A binder for this site has to cover greasy side chains while satisfying the charged and polar groups right beside them. The target, an Impact N-terminal domain-containing protein from Mycoplasmopsis (possibly just one domain of it), presents strands rich in isoleucine and leucine next to a helical face carrying glutamates, asparagines and lysine.

Target sequence: MFITKELIVKKSRFVSHLIDLSHMKIENVNAEVKSIINNFKIKNKKASHVVYGFIYNKNNTEIIGFSDDKEPKNTAGKPIYELLKLKNKNNLLIVIVRFYGGIKLGSGGLIKAYRQSANLLFSE

Starting nanobody: QLQLVESGGGLVQAGGSMRLSCAASGFSDFPVIGWHRQAPGKQRELVAKILNDVTSYDDSVKGRFTISRDNTKNTVYLQMNSLKVEDTAVYYCAAVDIMIVGGKPYWGQGTQVTVSS

Computed backbone of the complex, before any changes:
Amino acid sequence: MFITKELIVKKSRFVSHLIDLSHMKIENVNAEVKSIINNFKIKNKKASHVVYGFIYNKNNTEIIGFSDDKEPKNTAGKPIYELLKLKNKNNLLIVIVRFYGGIKLGSGGLIKAYRQSANLLFSE
Amino acid sequence: QLQLVESGGGLVQAGGSMRLSCAASGFSDFPVIGWHRQAPGKQRELVAKILNDVTSYDDSVKGRFTISRDNTKNTVYLQMNSLKVEDTAVYYCAAVDIMIVGGKPYWGQGTQVTVSS
């Protein structure tokens, strides 16, 4: 079963996805993440942005990554990664697909929206 | 609904070649598909895996084994060349849906590969 959550902020729709990186040994996590993101872009051609953040541990070494996908720098991917770190999560990738709603959020609004969208995945 | 069907195992002489097939059905667009093997008295080990076009291999088989996928047939192959007696094992196809947090691998039934000297 997919873990997927939807958030609407100022008519923009943010669809968050939680992806488990722990099930098979991953030799090149950045290459695998890029392949996953390409699949999301192909499946969501109407999306304005497909952003992500991840934490992966390999042999006691932490590898992290994030991307804003044409959002303003550090307004999308970094908030997602920071949420994973704050919640002490590991071996997880969060992908957020945004459909622009016609109302600009500004950089602060984007940071809050992406953080809130990611946070919905952890409804405990 | 989810199904993995392995085929292609058997007896082969050292230095020979063999191709294993794993027909997969009912999986999402994002499965990680891999081949594992288990020799007698040993733990099951990952041999090769594929996600879309990204492949990876255990060091013991690099240069000899090739994993590939035919999306038109929903089939993953393991081409095994320059086979050694040490490659003798039961080979299992496995699939993981990485979209399911905490999800377990789906395993095939296994196929025996025996390499004789």

Nothing here has been measured: the structures and all effects on binding are a model's predictions. Residues are numbered sequentially along each chain, without an antibody numbering scheme.

At the start, the nanobody's CDR3 loop lies against the target's strands, while CDR1 and CDR2 mainly meet the helical face and a neighbouring loop. Each trial mutates the working design, meaning the best one so far, and is judged against it.

Trial 1, F30->Y/G102->Y, is predicted to diminish binding sharply. In CDR1, F30 rests on the target's N39 and F40, while in CDR3 the backbone of G102 hydrogen-bonds to target D20. The variant cannot be placed reliably, so either the added hydroxyl or the bulk replacing glycine could be responsible.

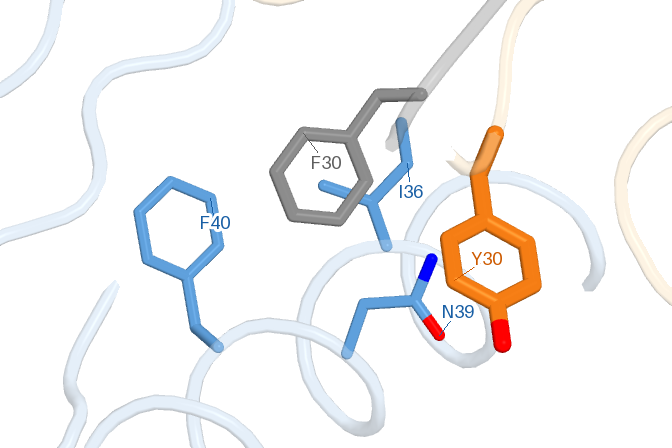
F30->Y overlaid on the earlier pose near target I36, N39 and F40, with the old side chain gray, the new one orange and the target's residues blue. Dashes in these pictures mark polar contacts in a single prediction; only those that persist from model to model count as bonds in the text.

Trial 2, D97->I/G102->A, is also expected to hurt badly. Binder D97 has no stable target contact to lose, and no clear binding mode emerges. Both trials so far replace G102, which hints that bonding to target D20 requires glycine's backbone freedom, though neither isolates it.

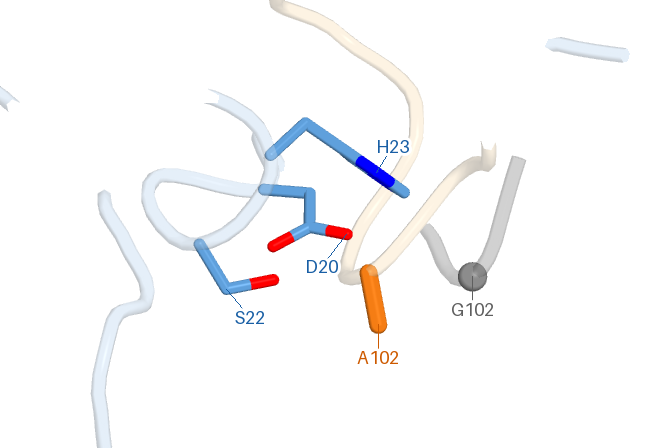
G102->A overlaid on the earlier pose, with target D20, S22 and H23.

In trial 3, S56->N is predicted to diminish binding. The small CDR2 serine sits against target E27. A longer amide may not fit here as things stand, but its position is too uncertain to tell.

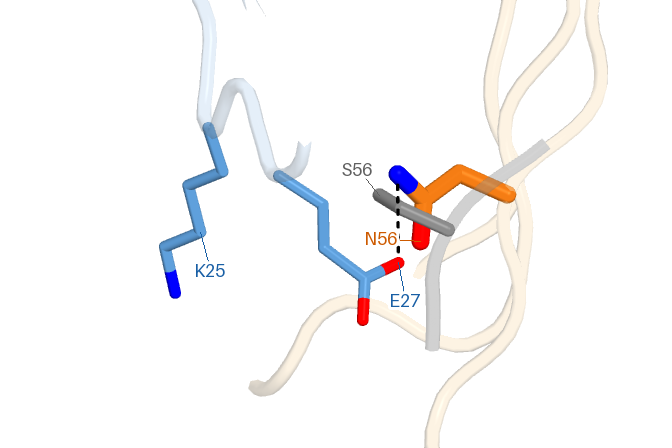
S56->N beside target K25 and E27.

Trial 4 makes N52->D, which is expected to hurt greatly. N52, in CDR2, hydrogen-bonds to target S35, including its backbone, and to N39. The variant has no dependable pose, but chemistry suggests a cause: aspartate keeps the shape while giving up the amide's hydrogen-bond donor and adding negative charge beside an already acidic helix.

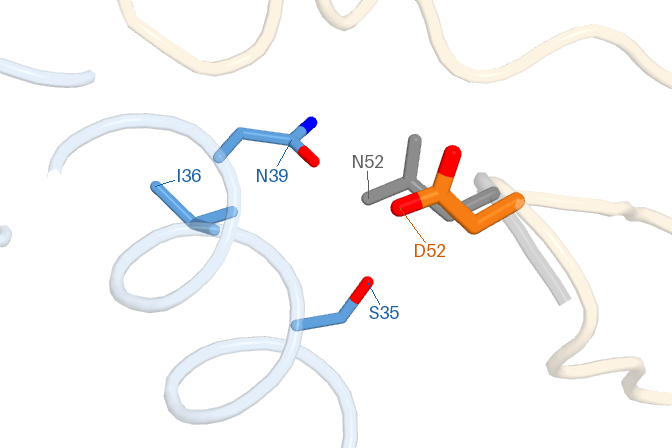
N52->D overlaid on the earlier pose, with target S35, I36 and N39.

Trial 5, S56->N/K104->R, is predicted to diminish binding steeply. Binder S56 leans on target E27, whereas K104 in CDR3 only grazes target H23. Arginine evidently does not rescue the asparagine, and the new contacts cannot be assigned.

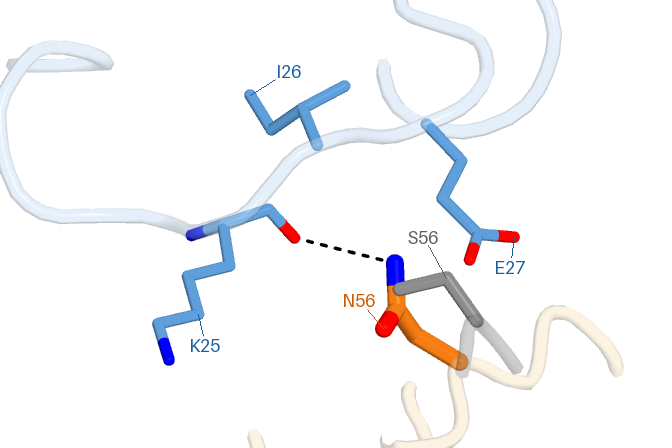
S56->N with target K25, I26 and E27.

Trial 6, V32->I/S56->N, is predicted to boost binding strongly. In CDR1, V32 touched target M24, and the larger I32 lies against H23 instead. Binder N56 now hydrogen-bonds to target E27 and N28 and nestles against K25 and N28. Nearby, binder K49 moves its hydrogen bond from the backbone of target K25 to that of H23 and loses its salt bridge to E32.

Since S56->N alone was unfavorable, I32 makes the difference in this pairing, perhaps by seating the loops where the amide can reach its partners. Whether I32 would do as much alone is unknown. Both mutations enter the working design.

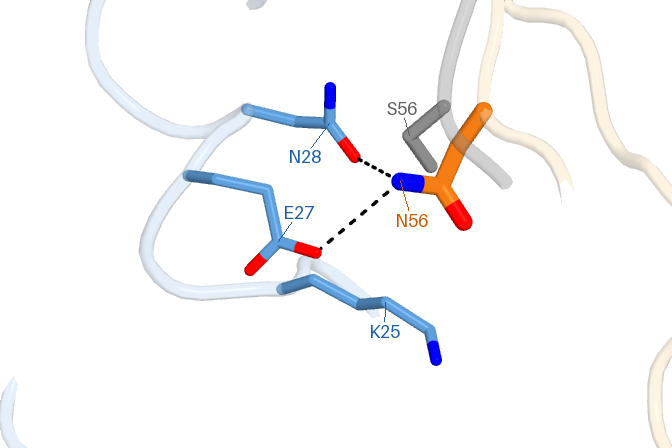
S56->N among target K25, E27 and N28.

Trial 7, V54->Y, is expected to hurt considerably. The tyrosine meets the same target residues as the CDR2 valine, A31 and E32, but binder L51 loses E32 and K49 returns to the backbone of target K25. The large ring may be levering its neighbours out of position.

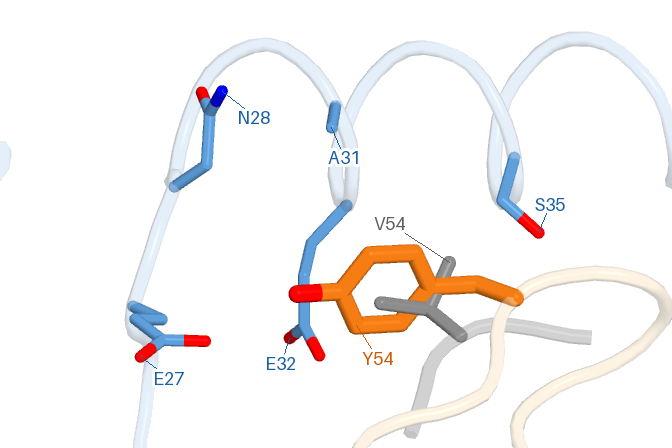
V54->Y against the target helix around N28, A31 and E32.

With I32->V/V54->I, trial 8 is predicted to diminish binding markedly. The shortened residue 32 no longer holds target H23, I54 keeps target E32 but loses A31, and binder N56 stops packing against N28. This fits a need for isoleucine at 32, although either mutation could contribute.

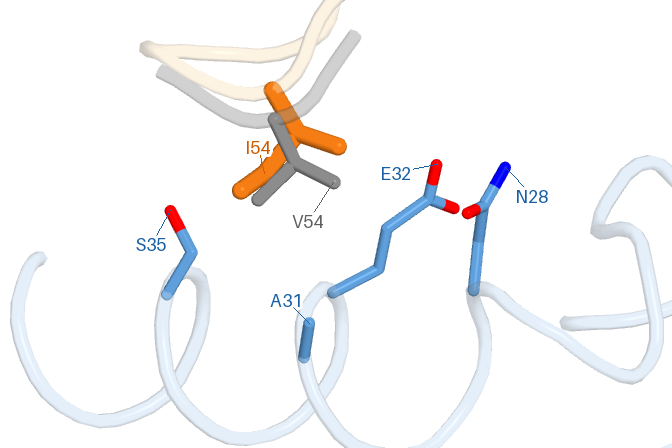
V54->I with target N28, A31, E32 and S35.

Trial 9, V101->W/G103->S, is expected to hurt severely. In CDR3, V101 fits against target L18 and L92, and the backbone of G103 bonds to target H23. Tryptophan may be too large for that hydrophobic patch, but without a trustworthy pose its effect cannot be separated from the serine's.

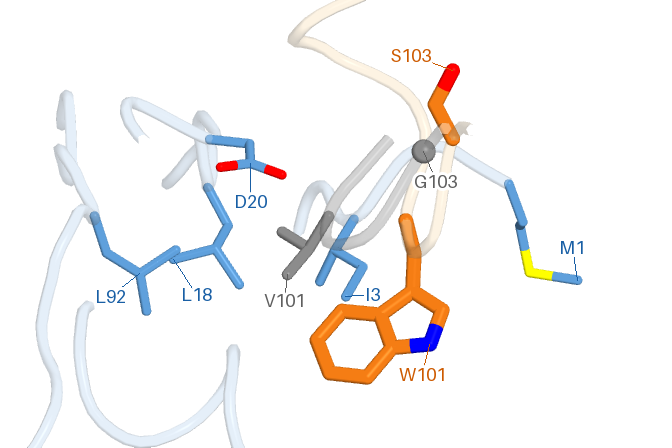
V101->W/G103->S overlaid on the earlier pose, near target L18, D20 and L92.

Trial 10 introduces I32->P/T55->Y and is predicted to diminish binding by a wide margin. Binder I32 had rested on target H23, while T55 in CDR2 just brushed N28. The new arrangement is unresolved; proline could distort CDR1, or tyrosine could crowd the helix.

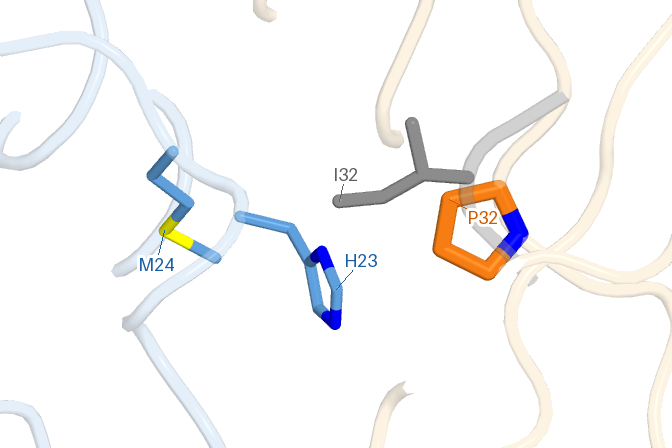
I32->P overlaid on the earlier pose, with target H23 and M24.

In trial 11, N56->D/V96->I is expected to hurt. D56 gains a salt bridge to target K25 but forfeits the hydrogen bonds to E27 and N28, while residue 96 in CDR3 stays on target H23. Plausibly, one new charge pair cannot repay the loss of an amide that donates to glutamate, which aspartate would repel.

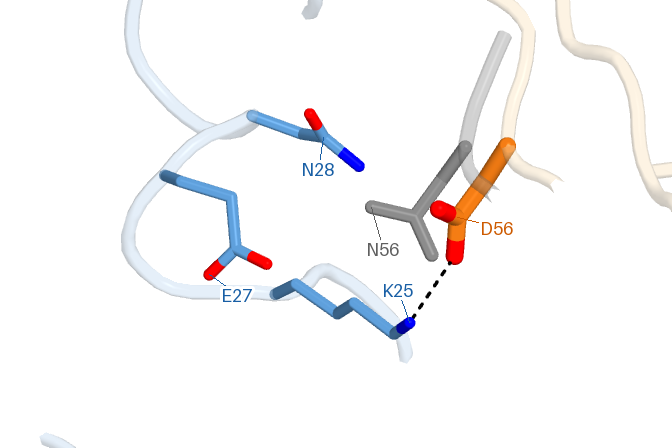
N56->D with target K25, E27 and N28.

Trial 12, I98->L/M99->I, is predicted to diminish binding heavily. Both original CDR3 residues touch target I19; M99 also reaches F2, and I98 pairs backbone to backbone with D20. The variant finds no convincing placement despite staying hydrophobic, suggesting that side-chain branching matters at one or both positions.

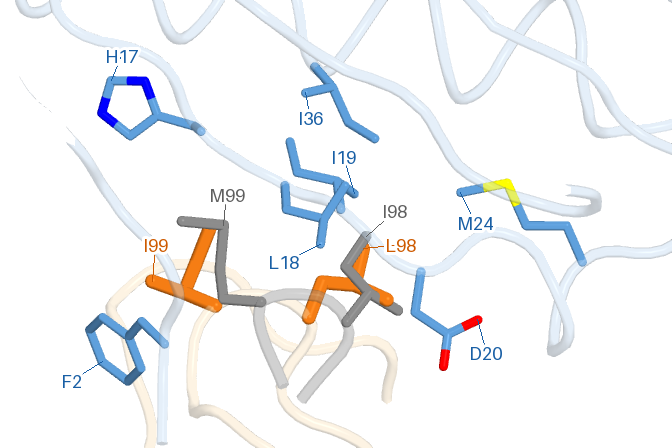
I98->L/M99->I overlaid on the earlier pose, near target F2, I19, D20 and I36.

Trial 13, I98->R, is expected to hurt a great deal. The arginine abandons target I19 and D20 to lie against F2 and bond to its backbone. The whole nanobody shifts, costing its D29, F30 and K49 contacts too. A long, charged side chain probably cannot settle on the nonpolar surface that isoleucine covered.

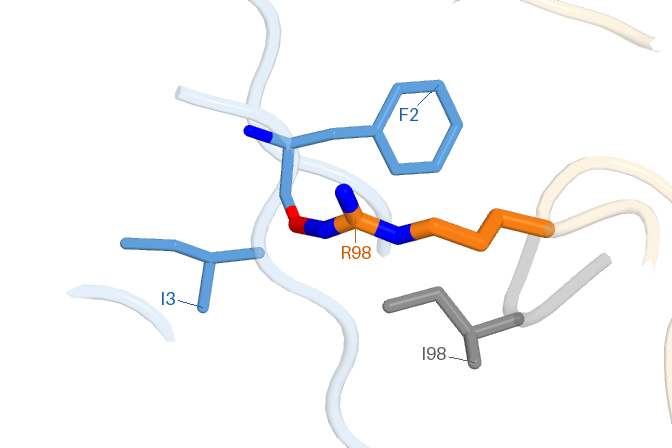
I98->R near target F2 and I3, with the old binder overlaid on the new pose.

For trial 14, I32->V/V96->I is predicted to diminish binding substantially. Residue 96 keeps target H23, but V32 again lacks a steady partner, and binder N56 loses its bond to E27 and its packing against N28. The echo of trial 8 supports the idea that I32 helps position N56.

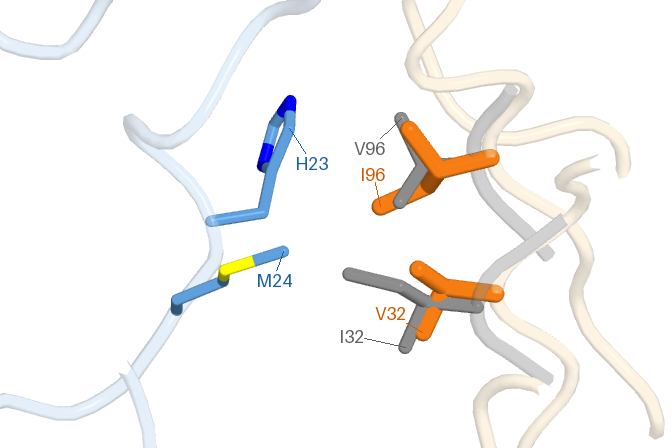
I32->V/V96->I beside target H23 and M24.

Trial 15, P31->N, is expected to help. Neither residue makes lasting contact with the target from this CDR1 position, so direct contacts do not explain the gain. Binder D29 picks up target N39 and N52 hydrogen-bonds to it, while F30 lets go of I36 and N39. Removing proline may allow the loop to relax. N31 joins the working design.

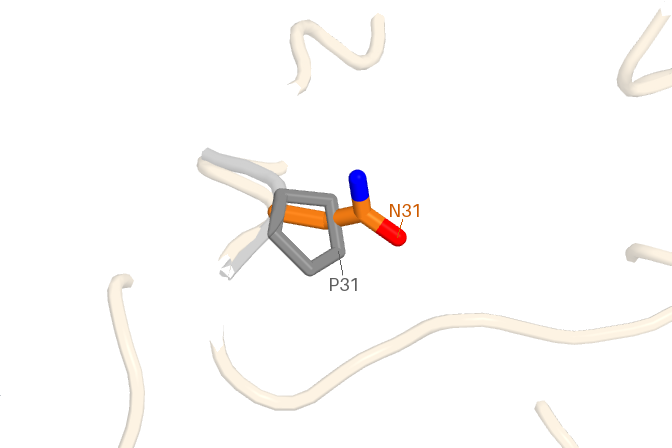
P31->N, with no target residue near enough to draw.

Trial 16, V54->I, is predicted to leave binding about the same. Isoleucine retains target A31 and E32 and adds N28 without evident benefit, so the working design keeps valine. This tolerance points toward I32->V as the problem in trial 8, although the background now differs.

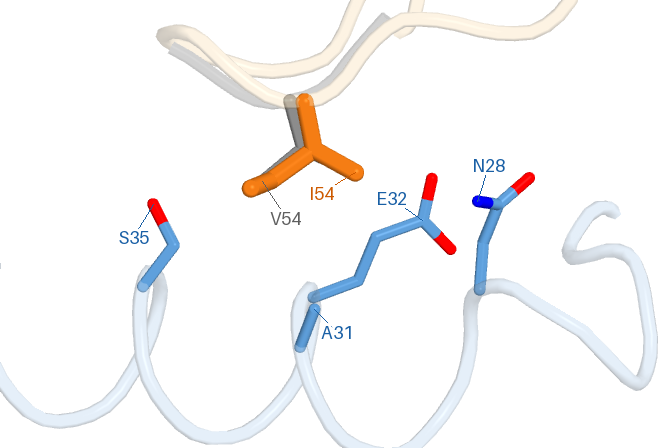
V54->I alongside target N28, A31, E32 and S35.

In trial 17, G103->A is expected to make little difference. The backbone hydrogen bond to target H23 survives, so there seems to be room for a methyl group. The mutation is not carried forward.

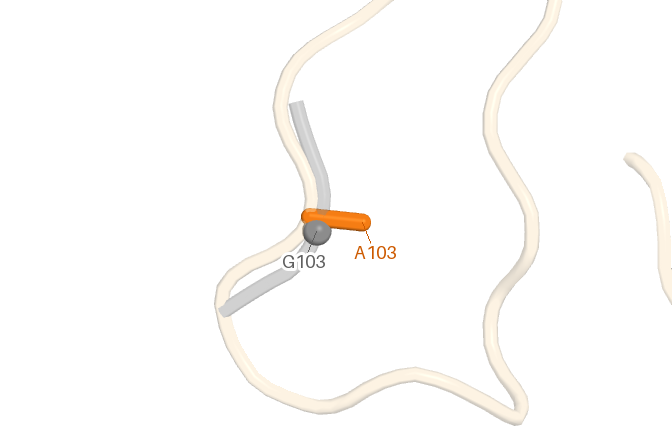
G103->A, with no target residue close enough to show.

The best design overall is the one from trial 15, carrying P31->N/V32->I/S56->N. It is predicted to bind far better than the starting nanobody, with a confidently modelled interface.

Final sequence: QLQLVESGGGLVQAGGSMRLSCAASGFSDFNIIGWHRQAPGKQRELVAKILNDVTNYDDSVKGRFTISRDNTKNTVYLQMNSLKVEDTAVYYCAAVDIMIVGGKPYWGQGTQVTVSS

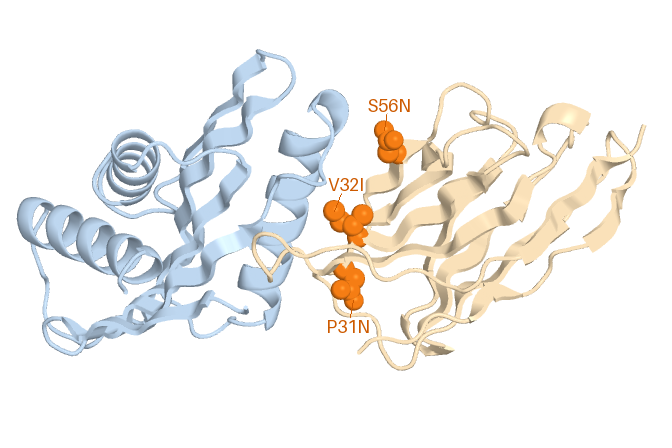
The final complex, with the target pale blue, the binder pale orange and side chains that differ from the start as orange spheres.

Against the target's strands, the predictions favor a closely fitted hydrophobic CDR3: binder I98 and M99 over target I19 and F2, and V101 on L18 and L92. Backbone hydrogen bonds tie this loop to target D20 and H23. Glycine is the safest choice at binder position 102, while 103 also accepts alanine.

Along the helix, they favor neutral amides at binder positions 52 and 56, the first bonding to target S35 and N39 and the second to E27 and N28. N56 is favored only alongside I32, which rests on target H23. Binder position 54 suits valine or isoleucine, and 31 does better with asparagine than proline. The changes to avoid are acids in place of the interface amides, arginine at 98, a bulky ring at 54 and, less certainly, added bulk or altered branching among CDR3's hydrophobic contacts.